Side-chain swaps in a nanobody against a probable molybdenum cofactor guanylyltransferase

Target, a probable molybdenum cofactor guanylyltransferase from Weeksellaceae: MKTYILSGGKSSRMGTDKGLVLLHQKPLVSYLIETLQNIAQEIKIIAHEPGYLNFNLPVIQDYYPEKGPLGGIFTALRDAKSDCLVISVDTPFISANHFIKMMEAHQENQLTLAFSDTKMYPLFGIYPHQIITQVEKSIQQNKLKLMDFLDGNSYQKVDFNFSMLEKMNINTFEELKTAEKILENGN

Starting nanobody, numbered sequentially rather than by an antibody scheme: DVQLVESGGGLVQAGGSLGLSCAASGTILSLGLVGWYRQAPGKQREMVATSFSGRYIYYADSAKGRFTISRDNAKNTVYLQMNSLKPEDTAVYYCNYELYSLDGGKTEYWGQGTQVTVSS

The predicted pose of the binder on its target:
């Protein structure tokens, strides 16, 4: 399946590119790339920072810049011209088995979203190409809240039991240090 | 109080080689994205080669196969080896260091540049 890594962009703390932050001497995005490289058909990165060029993968800039996660999803659908998997650098430790389960659960033309402990992970999902016009309309109307868009669409849920590491959304220096310790202790 | 000091620029004949170095103080280069940019007269500054943790390396198309970025972490220094130089490589070469943090965003440092001139 064509797979698109979203860099996260401007969501927190002055719009830093979270995927380029180092954890255990490796950029966060590299953890996703290493997990996906043997299971994804194609991997592309949707980002603006030139630092993403360092991973020898295609880097695509948003077609509609500064439009939040819907902008990234539109860019992925436009490039893929098919259903595609979207994954955020915010959850860099999602395991290969979970990506495989998502791909196995997917039915053509169906929006498929990951859940764990009743929490939706909208940026771990398979987005059907057929919704591209609806996504574009939402962007053009400046309706940028991803949850509002998803509430207006039917979707298949895939339930997971994420480990502490897998569900870790790294947003602070302290969370980064916690993840570092887990990786050291987990071998 | 970060300082980046480039050295190794100069005049060289076409087909020749030149090595640049960038020594850092006030920061640790291995904690971020370090690289080389250049600016020719009348042109915009362009990325030449960058290194993330020494493991993830990028070269611009104009540099591939001719230039090599490397680093010495013990000396806190990054290098650019330039081979098979052409007159179009004539530019001021800048060392750049970018630190990405969750709390402070992107912090960016530049050296003052070193002139490279390639004569035909």
């Amino acid at each position: 399946m064509k797979t698109y890594i979203l860099s996260g962009g401007k969501s927190s703390r002055m719009g830093t590119d979270k995927g380029l932050v180092l954890l255990h001497q490796k950029p966060l995005v590299s953890y996703l790339i290493e997990t996906l490289q043997n299971i994804a058909q194609e991997i592309k990165i949707i980002a603006h920072e030139p630092g993403y060029l360092n991973f020898n993968l295609p880097v695509i800039q948003d077609y509609y810049p500064e439009k939040g996660p819907l902008g990234g999803i539109f860019t992925a659908l436009r490039d893929a011209k098919s259903d595609c998997l979207v994954i955020s650098v915010d959850t860099p430790f999602i395991s290969a088995n979970h990506f495989i389960k998502m791909m196995e659960a997917h039915q053509e033309n169906q929006l498929t979203l990951a859940f764990s402990d009743t929490k939706m992970y909208p940026l771990f999902g398979i987005y059907p190409h057929q919704i591209i016009t609806q996504v574009e309309k939402s962007i053009q109307q400046n309706k940028l809240k991803l949850m509002d868009f998803l509430d207006g669409n039917s979707y298949q849920k895939v339930d997971f039991n994420f480990s502490m590491l897998e569900k870790m959304n790294i947003n602070t220096f302290e969370e980064l240090k916690t993840a570092e310790k887990i990786l050291e202790n987990g071998n | 109080d970060v300082q980046l000091v480039e050295s190794g620029g100069g005049l060289v004949q076409a087909g020749g080689s030149l090595g640049l170095s960038c020594a850092a103080s006030g920061t640790i280069l291995s904690l971020g994205l370090v690289g080389w940019y250049r600016q020719a007269p009348g042109k915009q500054r362009e990325m030449v080669a960058t290194s993330f943790s020494g493991r993830y390396i990028y070269y611009a198309d104009s540099a591939k196969g001719r230039f090599t970025i490397s680093r010495d972490n013990a000396k806190n220094t990054v290098y650019l080896q330039m081979n098979s130089l052409k007159p179009e490589d004539t530019a001021v070469y800048y060392c750049n260091y970018e630190l990405y943090s969750l709390d402070g965003g992107k912090t960016e440092y530049w050296g003052q540049g070193t002139q490279v001139t390639v004569s035909s």

All structures and binding outcomes described here are computed predictions, and none comes from an assay.

Round 1. Bearing the T50S and Y56P swaps in CDR2, the binder is predicted to bind far less strongly. In the starting design, Thr50 hydrogen-bonds to target Asn54, while Tyr56 rests against target Pro27, Ser30, Asn54 and Phe55 and hydrogen-bonds to Glu34. The variant cannot be placed reliably. Serine keeps a hydroxyl whereas proline removes the aromatic ring and constrains the backbone, but this round does not separate their effects.

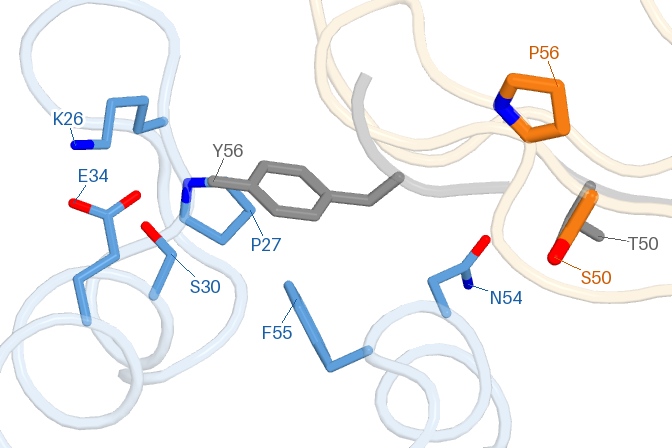
Y56P and T50S, laid onto the parent pose near target Pro27, Glu34, Asn54 and Phe55, with old side chains gray, new ones orange and target residues blue. These views use one predicted model apiece and draw its polar contacts as dashes; some don't hold up in repeat predictions, and the text doesn't count them.

Round 2. Binding-wise, the R55K variant is predicted to be improved. In CDR2, Arg55 forms a salt bridge with target Glu34 but lies near the like-charged target Lys26. Lys55 only grazes Glu34 and avoids Lys26, while binder Leu102 loses its packing on target Asn171. Reduced repulsion may outweigh these losses. R55K enters the parent sequence.

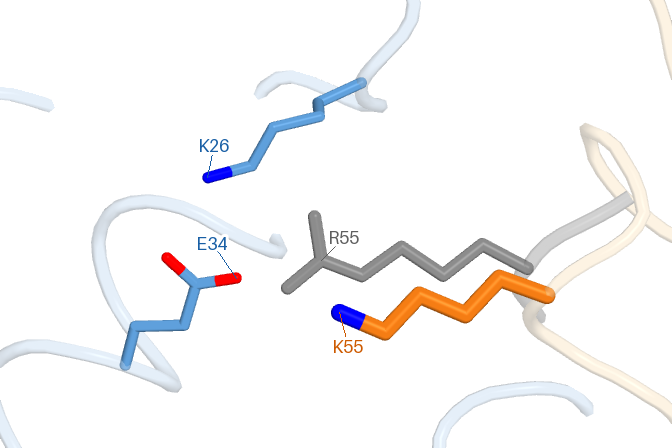
R55K beside target Lys26 and Glu34.

Round 3. Predicted binding strength for the Y58M and D103Y variant seems lower than for the parent sequence. In CDR2, Met58 packs on target Leu53 and Asn54 as Tyr58 does, but loses the backbone hydrogen bond to Asn54. In CDR3, Asp103 only brushes target Phe173, whereas Tyr103 packs against Thr172 and Phe173 and hydrogen-bonds to the Phe173 backbone. The loss at position 58 may outweigh this gain, although neither swap is isolated.

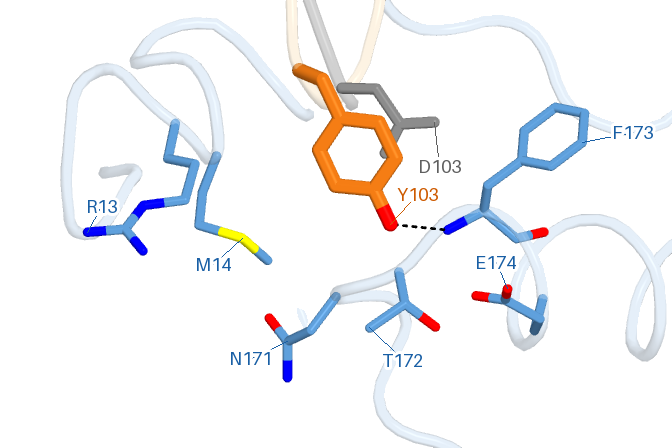
D103Y near target Asn171, Thr172, Phe173 and Glu174.

Round 4. The mutant carrying T50Y and Y100P has greatly diminished predicted binding. In the parent, Thr50 hydrogen-bonds to target Asn54, and Tyr100 of CDR3 lies against target Leu20, Val21 and Glu49, hydrogen-bonding to the last. No dependable complex emerges for the variant. Tyrosine may be too bulky at position 50, and proline offers neither the reach nor the hydroxyl of Tyr100, so either swap could be responsible.

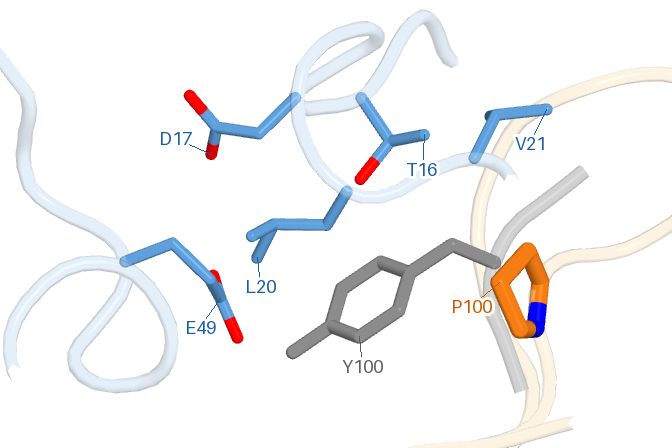
Y100P, laid onto the parent pose near target Leu20, Val21 and Glu49.

Round 5. With Y100K, the binder likely ranks far below the parent sequence in predicted binding. Lysine could in principle pair with target Glu49, yet the model finds no convincing placement. This single swap suggests that opposite charge cannot replace a tyrosine that both covers target Leu20 and Val21 and hydrogen-bonds to Glu49.

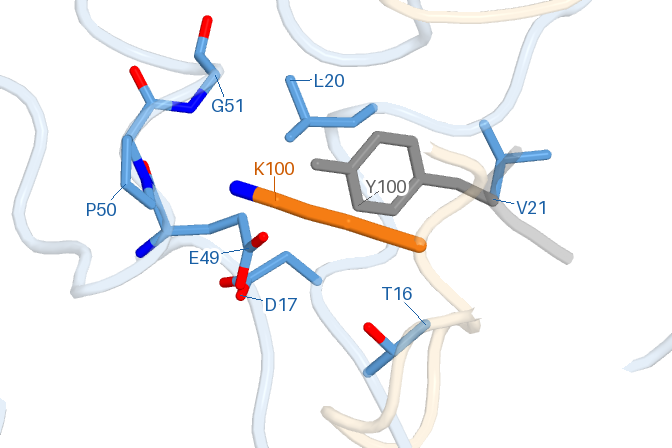
Y100K, laid onto the parent pose near target Leu20, Val21, Glu49 and Pro50.

Round 6. If Y58I and S101H are introduced, the predicted verdict for binding is impairment. Ile58 retains packing on target Leu53 and Asn54 but lacks the backbone hydrogen bond. In CDR3, His101 skims target Thr16 and Val21 just as Ser101 does, and binder Leu102 gains packing on target Ile170. Both replacements of Tyr58 lose the same bond, hinting that the tyrosine holds the backbone in position, although each comes with a second swap.

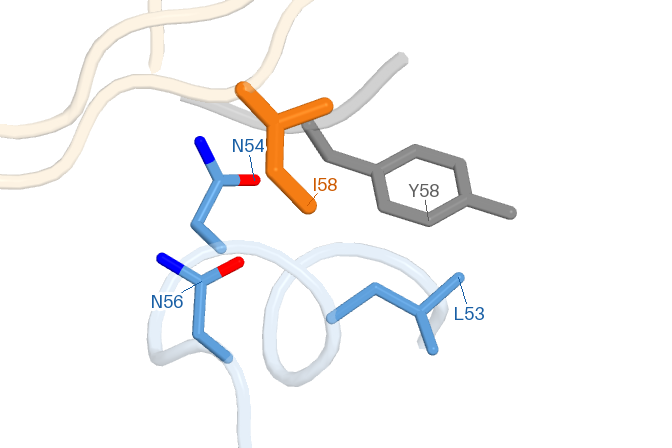
Y58I beside target Leu53, Asn54 and Asn56.

Round 7. Bearing the Y56K swap, the binder is expected to bind far less strongly. The parent's Tyr56 covers target Pro27, Ser30, Asn54 and Phe55, whereas the lysine variant has no well-defined binding position. A flexible, charged chain is probably a poor substitute for a flat ring on this partly nonpolar patch, even with target Glu34 nearby.

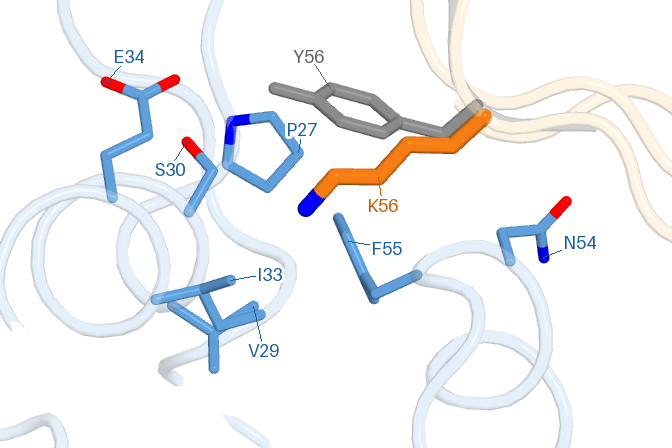
Y56K, laid onto the parent pose near target Pro27, Ser30, Glu34 and Phe55.

Round 8. Binding-wise, the L31I variant is predicted to be impaired. Leu31 of CDR1 makes only slight contact with target Leu22, and so does Ile31. The contacts do not explain the decline, though branching closer to the backbone could alter the loop's shape.

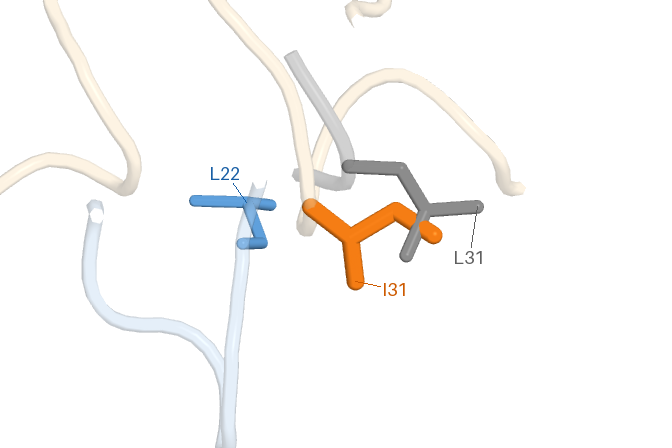
L31I beside target Leu22.

Round 9. Computed binding strength for the L33I and Y56H variant seems far lower than for the parent sequence. Leu33 of CDR1 lies at the edge of target Gly51 and Asn54, and Tyr56 covers the patch around target Pro27 and Phe55. The variant's placement is uncertain. Histidine is aromatic but smaller and more polar than tyrosine and may fill the patch poorly, although L33I could also contribute.

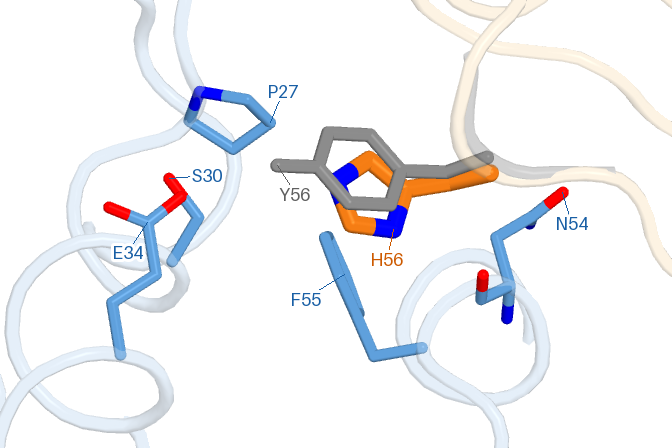
Y56H, laid onto the parent pose near target Pro27, Ser30, Asn54 and Phe55.

Round 10. In the mutant carrying I57N and G105Q, modelled binding is greatly diminished. Ile57 of CDR2 has only glancing contact with target Asn54, as does Gly105 of CDR3 with target Met14 and Thr16. The variant yields no trustworthy complex, which such light contacts do not account for. Either swap may disturb the binder's own structure, for instance if the loop needs glycine's flexibility.

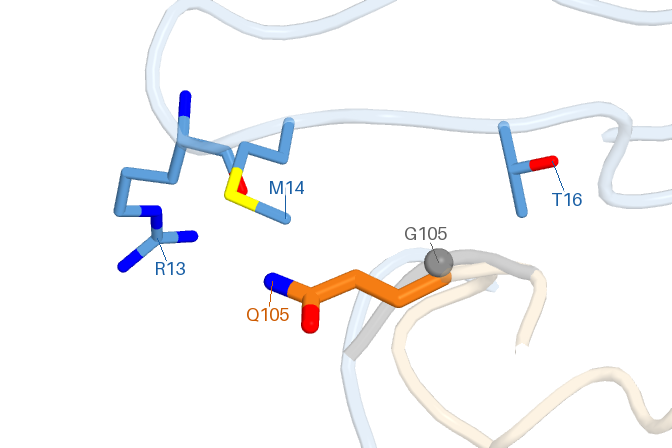
G105Q, laid onto the parent pose near target Arg13, Met14 and Thr16.

Round 11. With F52M and G105V, the binder likely falls below the parent sequence in predicted binding. Phe52 of CDR2 sits against target Leu20, Leu22, Pro27 and Asn54, while Met52 keeps only Leu22 and Pro27. Val105 still brushes target Thr16 but no longer Met14, and binder Leu102 loses its packing on target Val21. The narrower methionine plausibly fills this hydrophobic site less well, but the valine may share the cost.

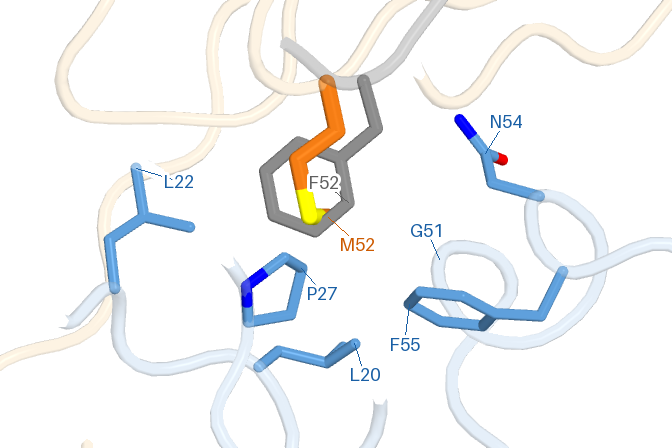
F52M among target Leu20, Leu22, Pro27, Asn54 and Phe55.

Round 12. If Y56P is introduced alone, the predicted verdict is severe impairment. The parent's ring lies across target Pro27, Ser30, Asn54 and Phe55, and the proline variant cannot be positioned with confidence. This swap could therefore account for round 1 without T50S. Poor results with proline and lysine, and with histidine in a pair, point to a need for a large aromatic side chain.

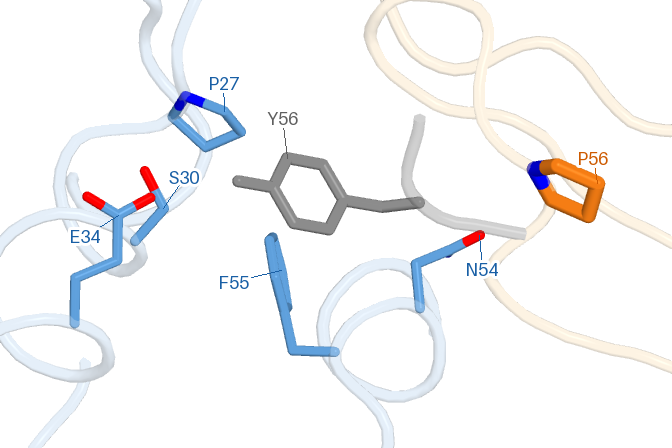
Y56P, laid onto the parent pose near target Pro27, Ser30, Asn54 and Phe55.

Round 13. Bearing the D103N swap, the binder is predicted to bind with about the same strength. Asp103 and Asn103 are similar in size, and each lightly touches target Phe173, so the negative charge appears to matter little here. The parent sequence keeps Asp103.

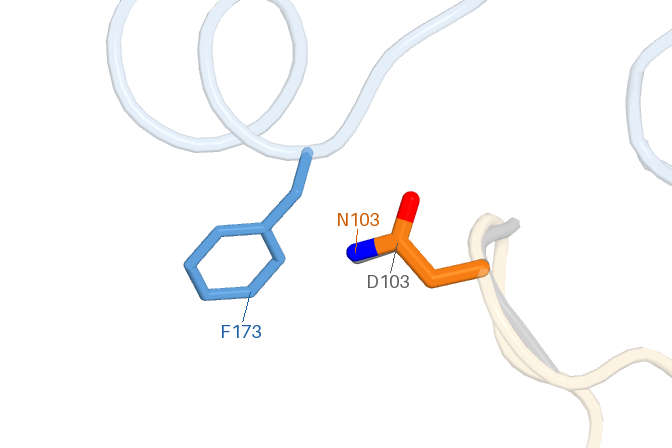
D103N beside target Phe173.

Round 14. Binding-wise, the G54D and G104E variant is predicted to be improved. Neither binder position, 54 in CDR2 or 104 in CDR3, contacts the target consistently before or after the swaps, but binder Leu102 regains its packing on target Asn171. Direct contacts at the swapped sites do not explain the gain, which may reflect loop shape or overall charge. Both swaps join R55K in the parent sequence.

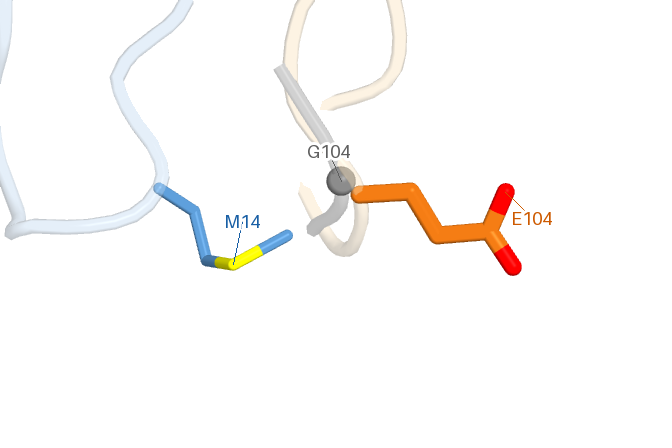
G104E with target Met14.

Round 15. Predicted binding strength for the I28D and E98I variant seems higher than for the parent sequence. Position 28 in CDR1 has no lasting target contact with either side chain. In CDR3, Glu98 sits near the like-charged target Glu49, whereas neutral Ile98 merely grazes it. Binder framework residue Met47 gains packing on target Leu53, and binder Asp103 gains a hydrogen bond to the target Phe173 backbone. Relief of repulsion is a plausible cause, though I28D may contribute. Both swaps are kept.

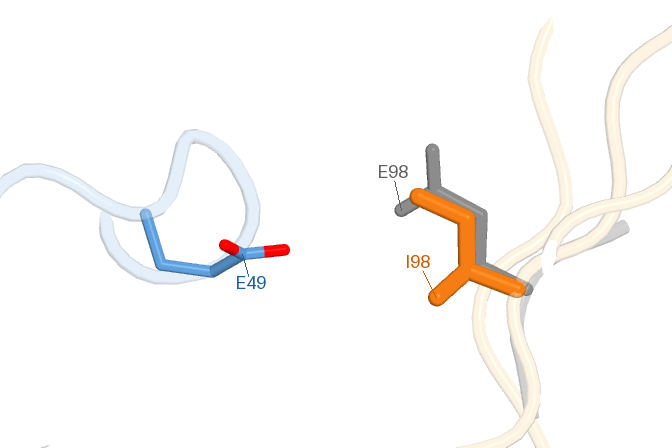
E98I beside target Glu49.

The best design overall carries I28D, G54D, R55K, E98I and G104E. It is predicted to bind far better than the starting nanobody, with a confidently modelled interface.

Final sequence: DVQLVESGGGLVQAGGSLGLSCAASGTDLSLGLVGWYRQAPGKQREMVATSFSDKYIYYADSAKGRFTISRDNAKNTVYLQMNSLKPEDTAVYYCNYILYSLDEGKTEYWGQGTQVTVSS

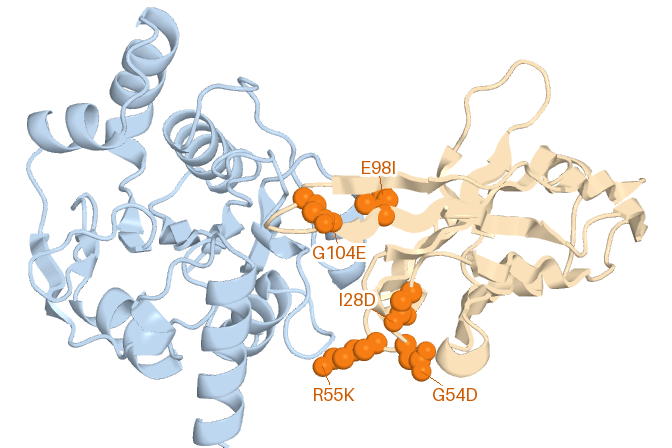
The final complex, with the target pale blue, the binder pale orange and side chains that differ from the start as orange spheres.

For this target, the predictions favor large aromatic side chains at the center of the interface. The clearest cases are binder Tyr56, which in the final model covers target Pro27, Ser30 and Phe55 and hydrogen-bonds to Glu34, and binder Tyr100, which covers target Leu20 and Val21 and hydrogen-bonds to Glu49. Paired swaps give weaker support for binder Phe52, against target Leu20, Leu22 and Pro27, and for binder Tyr58, against target Leu53 and Asn54.

Around these rings, the final model places nonpolar side chains at binder Met47, on target Pro50 and Leu53, and at binder Leu102, on target Val21, Asn171, Thr172 and Leu176. Binder Thr50, Ser101 and Asp103 hydrogen-bond to target Asn54, the Thr16 backbone and the Phe173 backbone, respectively. Binder Lys55 and Lys106 form salt bridges with target Glu34 and Glu49, respectively, and the acidic residues at binder positions 28, 54 and 104 make no steady contact.

The predictions argue against like charges in close proximity, favoring lysine over arginine at binder position 55 near target Lys26 and, less certainly, a neutral residue at binder position 98 near target Glu49. They also argue against trading Tyr56 or Tyr100 for smaller or charged side chains. Lightly contacting positions call for care too: leucine is preferred to isoleucine at binder position 31, and both variants that replace Gly105, each alongside another swap, are predicted to bind less well.